# A helical minibinder against a bacterial pterin pyrophosphokinase

Target, 2-amino-4-hydroxy-6-hydroxymethyldihydropteridine pyrophosphokinase from a Gammaproteobacteria bacterium: MYVSAGSNVAPVENLRLACRELRKSFGELEISGVYRNPAVGFAGDDFLNLVLHFRTAESPAAIIAELERLHVLAGRVRGPDPFSSRTLDLDLLLYGDAVLPEPSIRVPREDIRKYAFVLGPLAELAPGLRHPLTGETMAELWAAFDQAAHPLQRVTETII

Starting binder, 63 residues: SLSPAEREYLRRLLRQFRDRRRELEQIQRNPGRYPPWERAVIEYRYRRYRRRVRQAIRYLFGS

Predicted structure:
């Protein structure tokens, strides 16, 4: 299973929390490098993104419920400002080679082909993985992506 | 019923969704002012928060 993780406030701490909790729930994780998105035209911090992989027998619904539990948990991490833009964003991208059309559990996520900060980390982590709908590998999708128009910066932060 | 932490999470999430919607509306009204990568990020954040709201409601109020 492949999950996209992103955070913009205390991003290393939130990403570490996510990895620690996911390891408890699903066991061993494989994690991409960390990638930075620039802050866009509004007040706010840069966003860190990565992709992680684990194996599980749990259903897509059970995985999504655990991701929502982690969203709530991360929202409870102390900060003096209740209106901060603190986020942890976990999305299920792929569930093996399954094609599930329901919006709440839709896999493969369309984001894989649309956004550099999803595809770049995914292609690093799993270059030979084939997209369930198109049959292209993640490396092939990344090579065809308009990377020049969508700058993505790999950073040296350590999450695990 | 929702715990205090769950209510706080949902309140923050709805605020984030509102703000992301306003950002999307701004770039849609001014398409020439924003490079493709900036429009992609703003669109992604809007779609993400829309999905987060639906998922949070299902998680917090679902059986």
């Amino acid at each position: 299973m492949y999950v996209s993780a992103g955070s913009n406030v205390a991003p290393v701490e939130n990403l570490r929390l996510a990895c620690r909790e996911l390891r408890k729930s699903f066991g061993e994780l494989e994690i991409s490098g960390v990638y930075r998105n620039p802050a866009v035209g509004f007040a706010g911090d840069d966003f860190l993104n990565l992709v992680l992989h684990f194996r599980t027998a749990e259903s897509p619904a059970a995985i999504i419920a655990e991701l929502e539990r982690l969203h709530v948990l991360a929202g409870r991490v102390r900060g003096p400002d209740p209106f901060s833009s603190r986020t942890l964003d976990l999305d299920l991208l792929l569930y093996g080679d399954a094609v599930l059309p329901e919006p709440s559990i839709r896999v493969p996520r369309e984001d894989i082909r649309k956004y550099a900060f999803v595809l770049g980390p995914l292609a690093e982590l799993a270059p030979g993985l084939r997209h369930p709908l198109t049959g292209e590998t993640m490396a092939e999708l990344w090579a065809a992506f308009d990377q020049a128009a969508h700058p993505l910066q790999r950073v040296t932060e350590t999450i695990i | 019923s929702l715990s205090p932490a769950e209510r706080e999470y949902l309140r923050r999430l709805l605020r984030q969704f509102r703000d992301r919607r306003r950002e999307l509306e701004q770039i849609q009204r001014n398409p020439g002012r924003y490079p493709p990568w900036e429009r992609a990020v703003i669109e992604y954040r809007y779609r993400r928060y829309r999905r987060r709201v639906r998922q949070a409601i299902r998680y917090l109020f679902g059986s």

## The site

The binder's second helix makes most of the contacts. It runs from a target loop (Pro38, Val40, Phe42), past an aromatic patch (Tyr115, Phe117) and an acidic cluster (Asp89, Asp91, Asp111), to the target helix bearing Glu68. The binder's first helix touches target His71 and Val72 near one end and Phe42 near the other.

However plausible they look, all structures and binding effects here are computed predictions, not measurements. Each mutant is made from and compared with the baseline, the best design up to that point.

## The aromatic patch and the Phe42 loop

The first mutant combines p.Glu23Gln, p.Ile42Met and p.Tyr44Ser. Binder Glu23 and Ile42 rest on target Phe42, and Tyr44 on target Asp111, Tyr115 and Phe117. Here the substitutions lower predicted binding, and no reliable pose emerges. Serine may be too small to cover the aromatic patch, though the other changes could contribute.

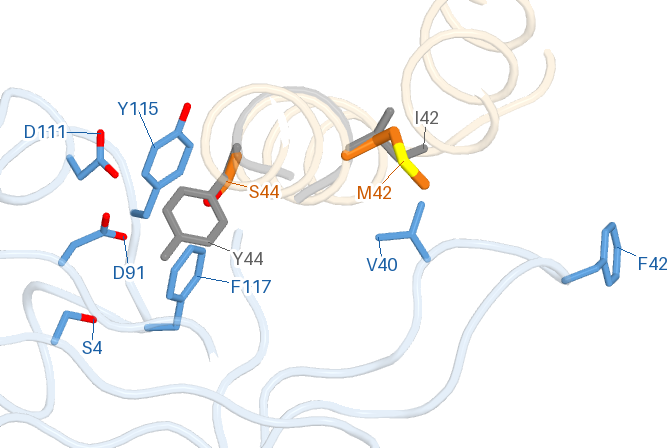
p.Tyr44Ser and p.Ile42Met by target Val40, Phe42, Tyr115 and Phe117, with old side chains gray, new ones orange and target residues blue. Only one of the repeated predictions is pictured each time, with dashes for its possible hydrogen bonds; the discussion ignores those that don't recur across predictions.

Next, p.Asp19Leu replaces a residue with no steady contact, and p.Tyr44Phe removes the hydroxyl from the ring on the aromatic patch. In this variant, modelled recognition of the target improves, and it becomes the baseline. Leu19 packs on target Phe42, while Phe44 keeps the tyrosine's partners and adds Val118. Both substitutions plausibly help by putting nonpolar surface against nonpolar surface.

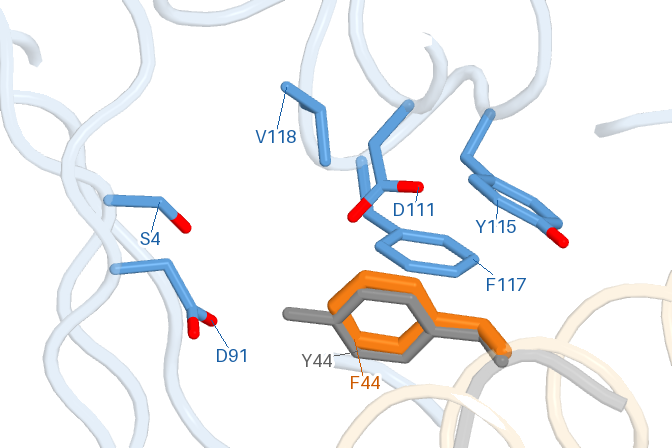
p.Tyr44Phe among target Asp111, Tyr115, Phe117 and Val118.

The pair p.Pro36Val and p.Ile42Val alters residues that only graze the target, at Ala149 and His150 and at Val40 respectively. In our computational screen, it is predicted to leave binding about unchanged, so the baseline stays. The valines pack on target His150 and Val40, but losses elsewhere, including binder Tyr49's hydrogen bond to target Asp89, may offset this.

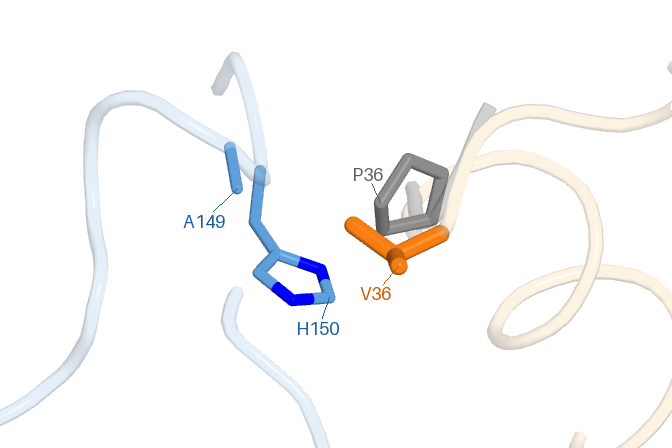
p.Pro36Val beside target Ala149 and His150.

## The contact face of helix 2

Another mutant carries p.Glu38Gln, p.Arg47Gln and p.Gln55Tyr. Binder Glu38 lies on target Val40, and Gln55 hydrogen-bonds to the target's Ser104 backbone. Arg47 forms salt bridges with target Glu110 and Asp111 and a hydrogen bond with Tyr115. Here predicted binding falls sharply, with no dependable pose. Glutamine cannot replace the arginine's charge, which is one likely cost, and tyrosine may fit poorly at 55.

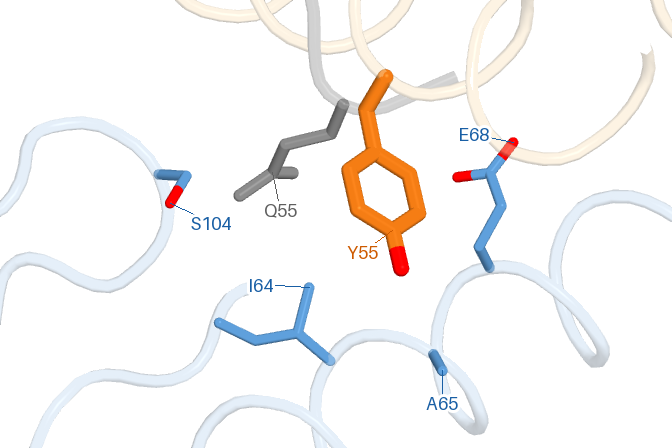
p.Gln55Tyr near target Ile64, Glu68 and Ser104.

The substitutions p.Glu23Asp, p.Glu38Gly, p.Tyr49Phe and p.Ala56Lys come together. Binder Glu23 contacts target Gly41 and Phe42, Glu38 contacts Val40, Tyr49 hydrogen-bonds to Asp89, and Ala56 brushes Glu68. In this variant, modelled recognition is far poorer than in the baseline, and its placement is uncertain. Phenylalanine lacks the hydroxyl that bonds to target Asp89, and glycine may loosen the helix, but neither effect is isolated.

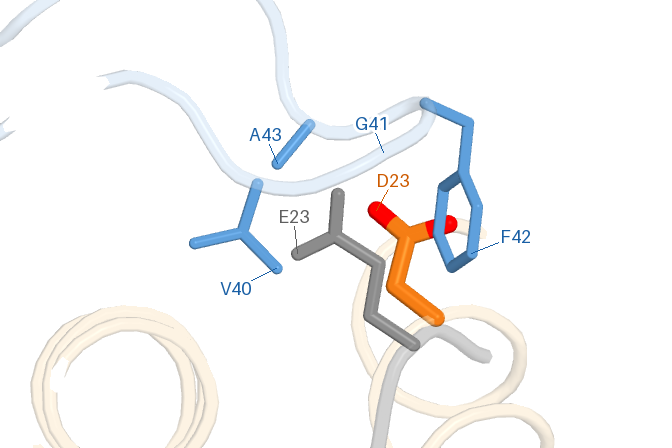
p.Glu23Asp beside target Val40, Gly41 and Phe42.

With p.Trp37Gly and p.Phe44Tyr, two rings change. Binder Trp37 covers target Pro38, Val40 and Pro151, and Phe44 sits on the aromatic patch. In our screen, the pair is predicted to weaken binding. Gly37 makes only a backbone hydrogen bond to target Ala149, Tyr44 loses target Asp111 and Val118, and binder Leu19 leaves target Phe42. Reduced packing is a likely cause.

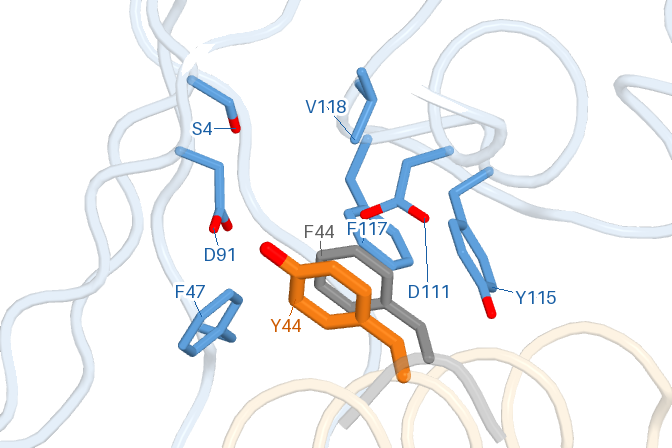
p.Phe44Tyr among target Asp111, Tyr115, Phe117 and Val118.

The same tryptophan changes in p.Trp37Gln, joined by p.Val41Ile and p.Arg45Gln. Binder Val41 touches target Val40 and Phe117, while Arg45 bonds to the Val40 backbone and leans on Phe47. Here the substitutions raise predicted binding, and all are carried forward. Gln37 still packs on both target prolines and adds a hydrogen bond to the Pro151 backbone. Ile41 extends to target Pro38, and Gln45 only skims Phe47. The new bond and the slightly fuller packing probably outweigh what is lost.

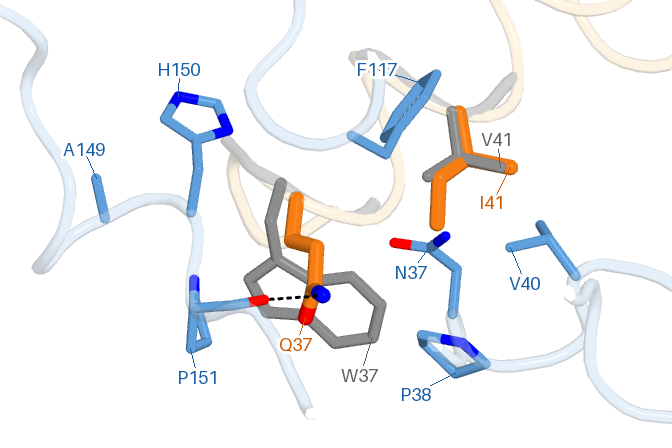
p.Trp37Gln and p.Val41Ile near target Pro38, Val40, Phe117 and Pro151.

## Helix 1 and the Ser104 edge

The next mutant has p.Gln16Met, p.Glu23Ser and p.Gln55Arg. Binder Gln16 grazes target Ser85, and Glu23 now only grazes Val40 and Gly41. Gln55 packs on target Ile64 and Glu68 and bonds to the Ser104 backbone. In this variant, modelled recognition roughly equals that of the baseline, which is retained. Met16 reaches target Thr87, and Ser23 remains marginal. Arg55 keeps the glutamine's contacts but approaches target Arg109, whose like charge may cancel any gain.

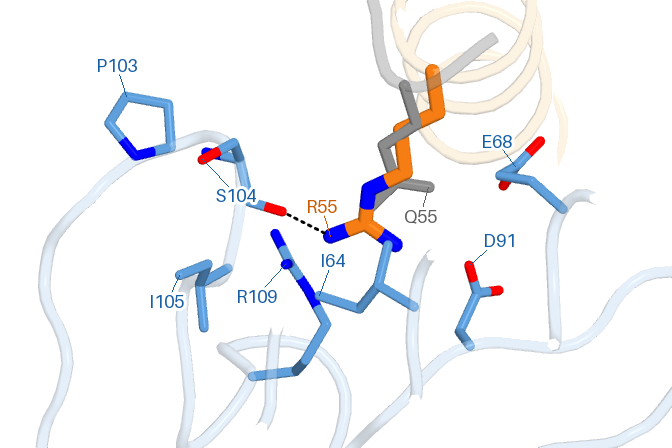
p.Gln55Arg among target Ile64, Glu68, Ser104 and Arg109.

Then p.Gln16Glu, at that lightly touching position, accompanies the reversions p.Gln37Trp, p.Ile41Val and p.Phe44Tyr. These three replace residues covering the target's prolines, Val40 and aromatic patch. In our screen, the set is predicted to weaken binding greatly. Glu16 gains a salt bridge to target Arg86, but Trp37 lacks the Pro151 backbone bond and Val41 touches only Val40. Tyr44 keeps the same neighbours, so any cost there may come from burying its hydroxyl.

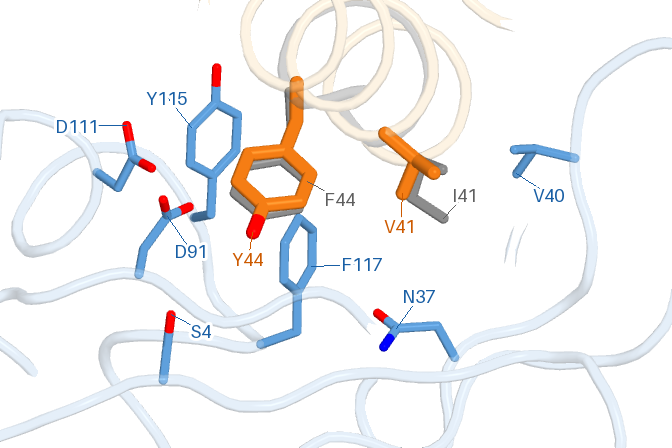
p.Phe44Tyr and p.Ile41Val near target Val40, Asp111, Tyr115 and Phe117.

Another combination is p.Arg12Gln, p.Arg47His and p.Gln55Arg. Binder Arg12 brushes target Arg86, Arg47 pairs with Glu110 and Asp111, and Gln55 holds the Ser104 backbone. Here the substitutions lower predicted binding. Gln12 has no steady partner, and His47 just skims target Tyr115. Arg55 trades the backbone bond for a salt bridge to target Asp91. The lost salt bridges at 47 are the likeliest explanation, since histidine is shorter and mostly uncharged.

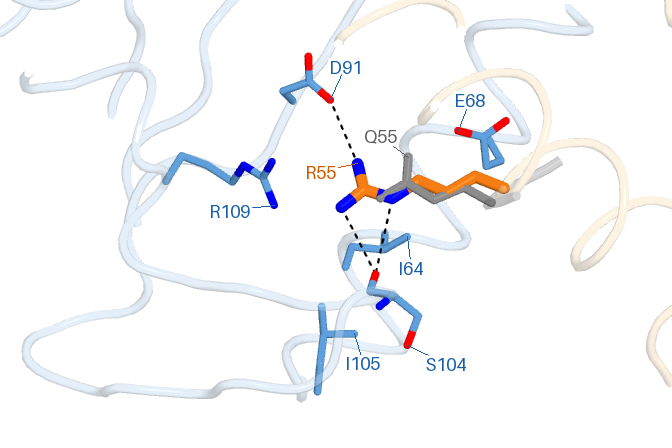
p.Gln55Arg near target Glu68, Asp91, Ser104 and Arg109.

In p.Tyr9Ser, p.Gln16His and p.Glu38Leu, the first substitution removes a ring that packs on target His71 and Val72 and hydrogen-bonds to Glu68. Binder Gln16 grazes target Ser85, and Glu38 rests on Val40. In this variant, modelled recognition is much poorer. The pose shifts: Ser9 meets target Asp81 and Phe83, and binder Ile41 leaves target Phe117. His16 finds no steady contact, while Leu38 stays on Val40. The movement suggests that Tyr9 helps anchor helix 1.

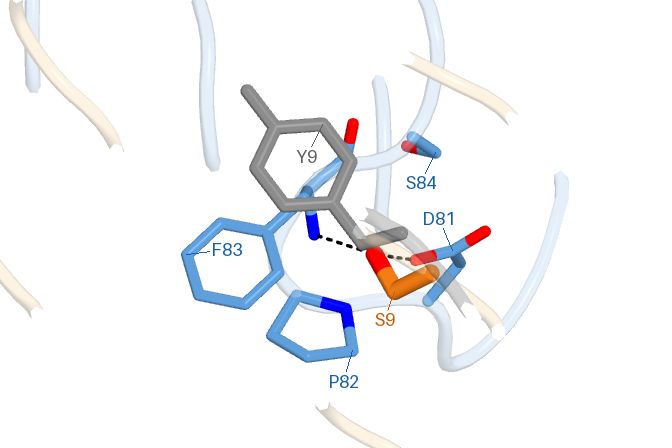
p.Tyr9Ser by target Asp81 and Phe83, with the old binder laid onto the new pose.

Both p.Glu23Ser and p.Gln55Arg return, now with p.Pro35Thr and p.Pro36Ala. Binder Glu23 skims the target's Val40 loop, Gln55 lies by Ile64, Glu68 and Ser104, Pro35 has no steady contact, and Pro36 packs on Ala149. In our screen, this mutant is predicted to strengthen binding, and it becomes the baseline. Arg55 keeps the glutamine's partners, again near target Arg109, and the other new residues touch little or nothing. These contacts do not explain the gain. Replacing the prolines may let the start of helix 2 settle differently, as binder Tyr34 now reaches target Val40.

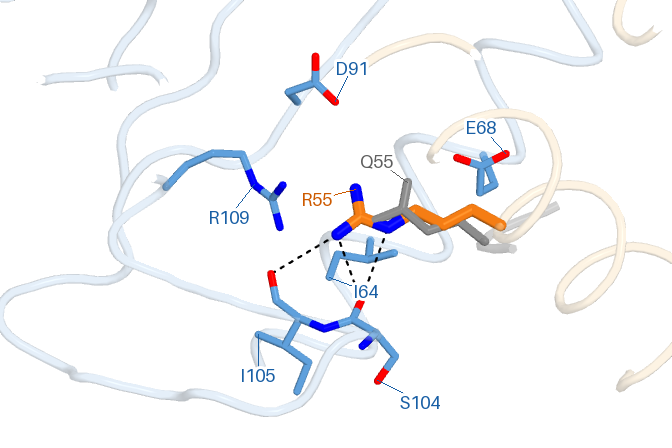
p.Gln55Arg among target Ile64, Glu68, Ser104 and Ile105.

On helix 1, p.Leu13Ala, p.Gln16Met and p.Arg20Ser are combined. Binder Leu13 has no steady contact, Gln16 packs on target Ser85, and Arg20 grazes Asn8. Here the substitutions raise predicted binding and are kept. Ala13 stays clear of the target, Met16 and Ser20 both pack on target Phe42, and binder Tyr9 hydrogen-bonds to target Glu68 and His71. Met16 met Thr87 in an earlier mutant that gained nothing, so its value probably depends on context, perhaps on room left by the smaller neighbours.

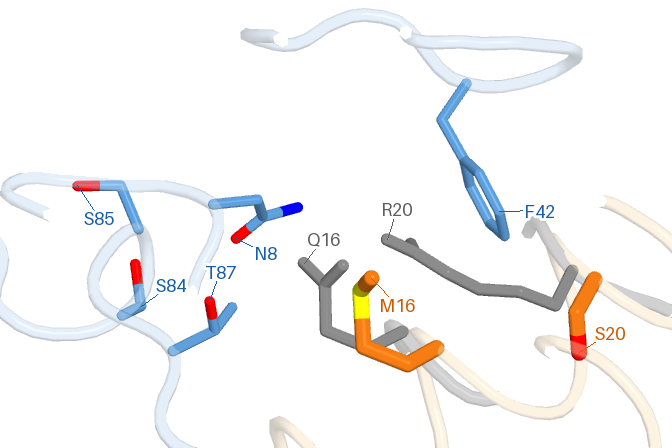
p.Gln16Met and p.Arg20Ser near target Asn8, Phe42 and Ser85.

## From the Val40 loop to the acidic cluster

The next set is p.Arg12Phe, p.Ile41Phe, p.Ile42Leu and p.Leu60Val. Binder Arg12 lies along target Ser85 to Thr87, bonding to the Arg86 backbone. Ile41 sits among target Pro38, Val40, Phe47 and Phe117, Ile42 touches Val40, and Leu60 brushes Val72. In this variant, modelled recognition is far poorer. Phe12 keeps only target Ser85, and Phe41 swaps Pro38 and Val40 for Asn37. Leu42 adds target Phe42, while Val60 has no steady contact. A ring may be too bulky at 41, and at 12 it cannot supply the hydrogen bond.

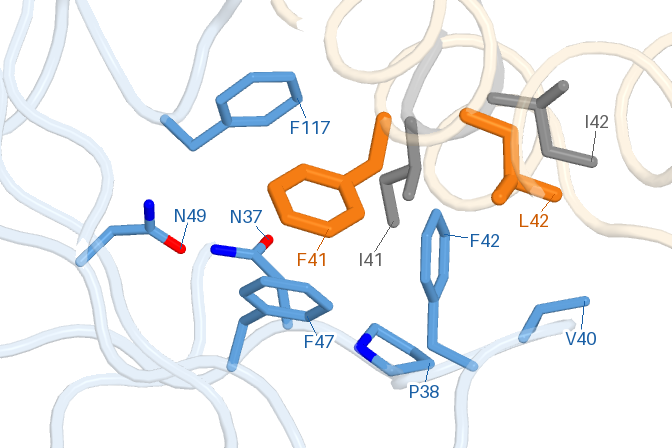
p.Ile41Phe and p.Ile42Leu near target Asn37, Val40, Phe42 and Phe117.

Another mutant joins p.Ala5Lys, p.Phe44Val and p.Arg55His. Binder Ala5 touches target Arg76, and Phe44 covers the aromatic patch. Arg55 packs on target Ile64 and Glu68 and bonds to the backbones of Ser104 and Ile105. In our screen, binding is predicted to weaken greatly, and no trustworthy pose is found. Lysine may repel target Arg76, valine may underfill the patch, and histidine may fall short of the backbone.

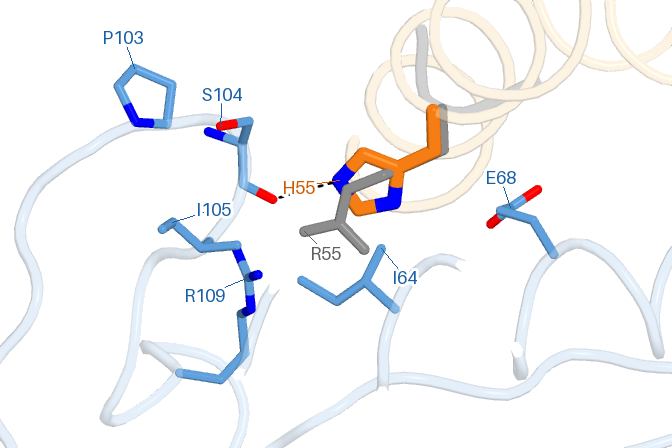
p.Arg55His near target Glu68, Ser104 and Ile105.

The substitutions p.Glu43Asp, p.Gln45Leu, p.Arg47His and p.Arg55Gln all lie on helix 2. Binder Glu43 and Arg47 hydrogen-bond to target Tyr115, and Arg47 also pairs with Glu110 and Asp111. Gln45 rests on target Phe42, and Arg55 holds the Ser104 and Ile105 backbones. Here predicted binding drops steeply, again without a reliable pose. Glutamine served at 55 in earlier baselines, so suspicion falls more on losing Arg47, perhaps compounded by the shorter acid at 43.

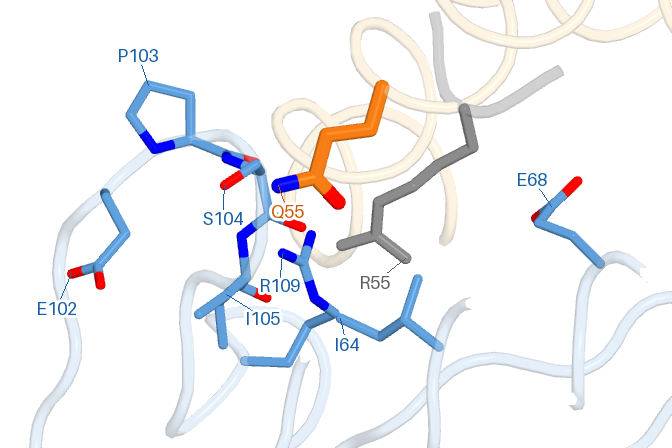
p.Arg55Gln near target Glu68, Ser104 and Ile105, with the variant laid onto the earlier design's pose.

## The resulting interface

The best design overall is the baseline established by p.Leu13Ala, p.Gln16Met and p.Arg20Ser. It also carries p.Asp19Leu, p.Glu23Ser, p.Pro35Thr, p.Pro36Ala, p.Trp37Gln, p.Val41Ile, p.Tyr44Phe, p.Arg45Gln and p.Gln55Arg. Its interface is modelled with confidence, and its predicted binding is far better than that of the start.

Best design: SLSPAEREYLRRALRMFRLSRRSLEQIQRNPGRYTAQERAIIEFQYRRYRRRVRRAIRYLFGS

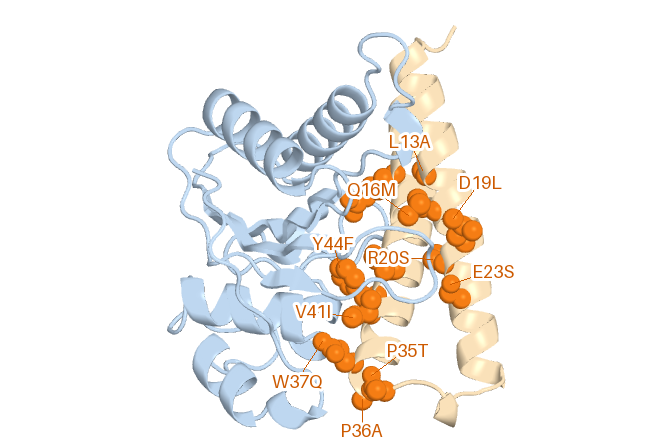
The whole final complex, with the target pale blue, the binder pale orange and side chains that differ from the start as orange spheres.

## What this target wants

The predictions favor well-fitted nonpolar side chains on the target's loop and aromatic patch: binder Phe44 on target Tyr115 and Phe117, Ile41 against Pro38 and Val40, and Met16 and Leu19 on Phe42, with a small residue at 20. At the edge, binder Gln37 offers both packing and a hydrogen bond to target Pro151.

Toward the target's acids, they favor long, positive side chains. Binder Arg47 pairs with target Glu110 and Asp111, while Arg48, Arg51 and Arg52, never varied, engage Asp89, Asp91, Asp111 and Glu68 between them. Binder Tyr9 and Arg12 appear to steady helix 1, and Tyr49 bonds to target Asp89. Position 55 suits a flexible hydrogen-bond donor that reaches the target's Ser104 backbone, though arginine there is not a consistent gain.

The predictions disfavor mutants that remove Arg47, Arg12 or Tyr9, replace Glu38, put a ring at 41 or 55, shrink residue 44 or restore its hydroxyl. Every mutant changes several residues at once, so each of these preferences is an inference.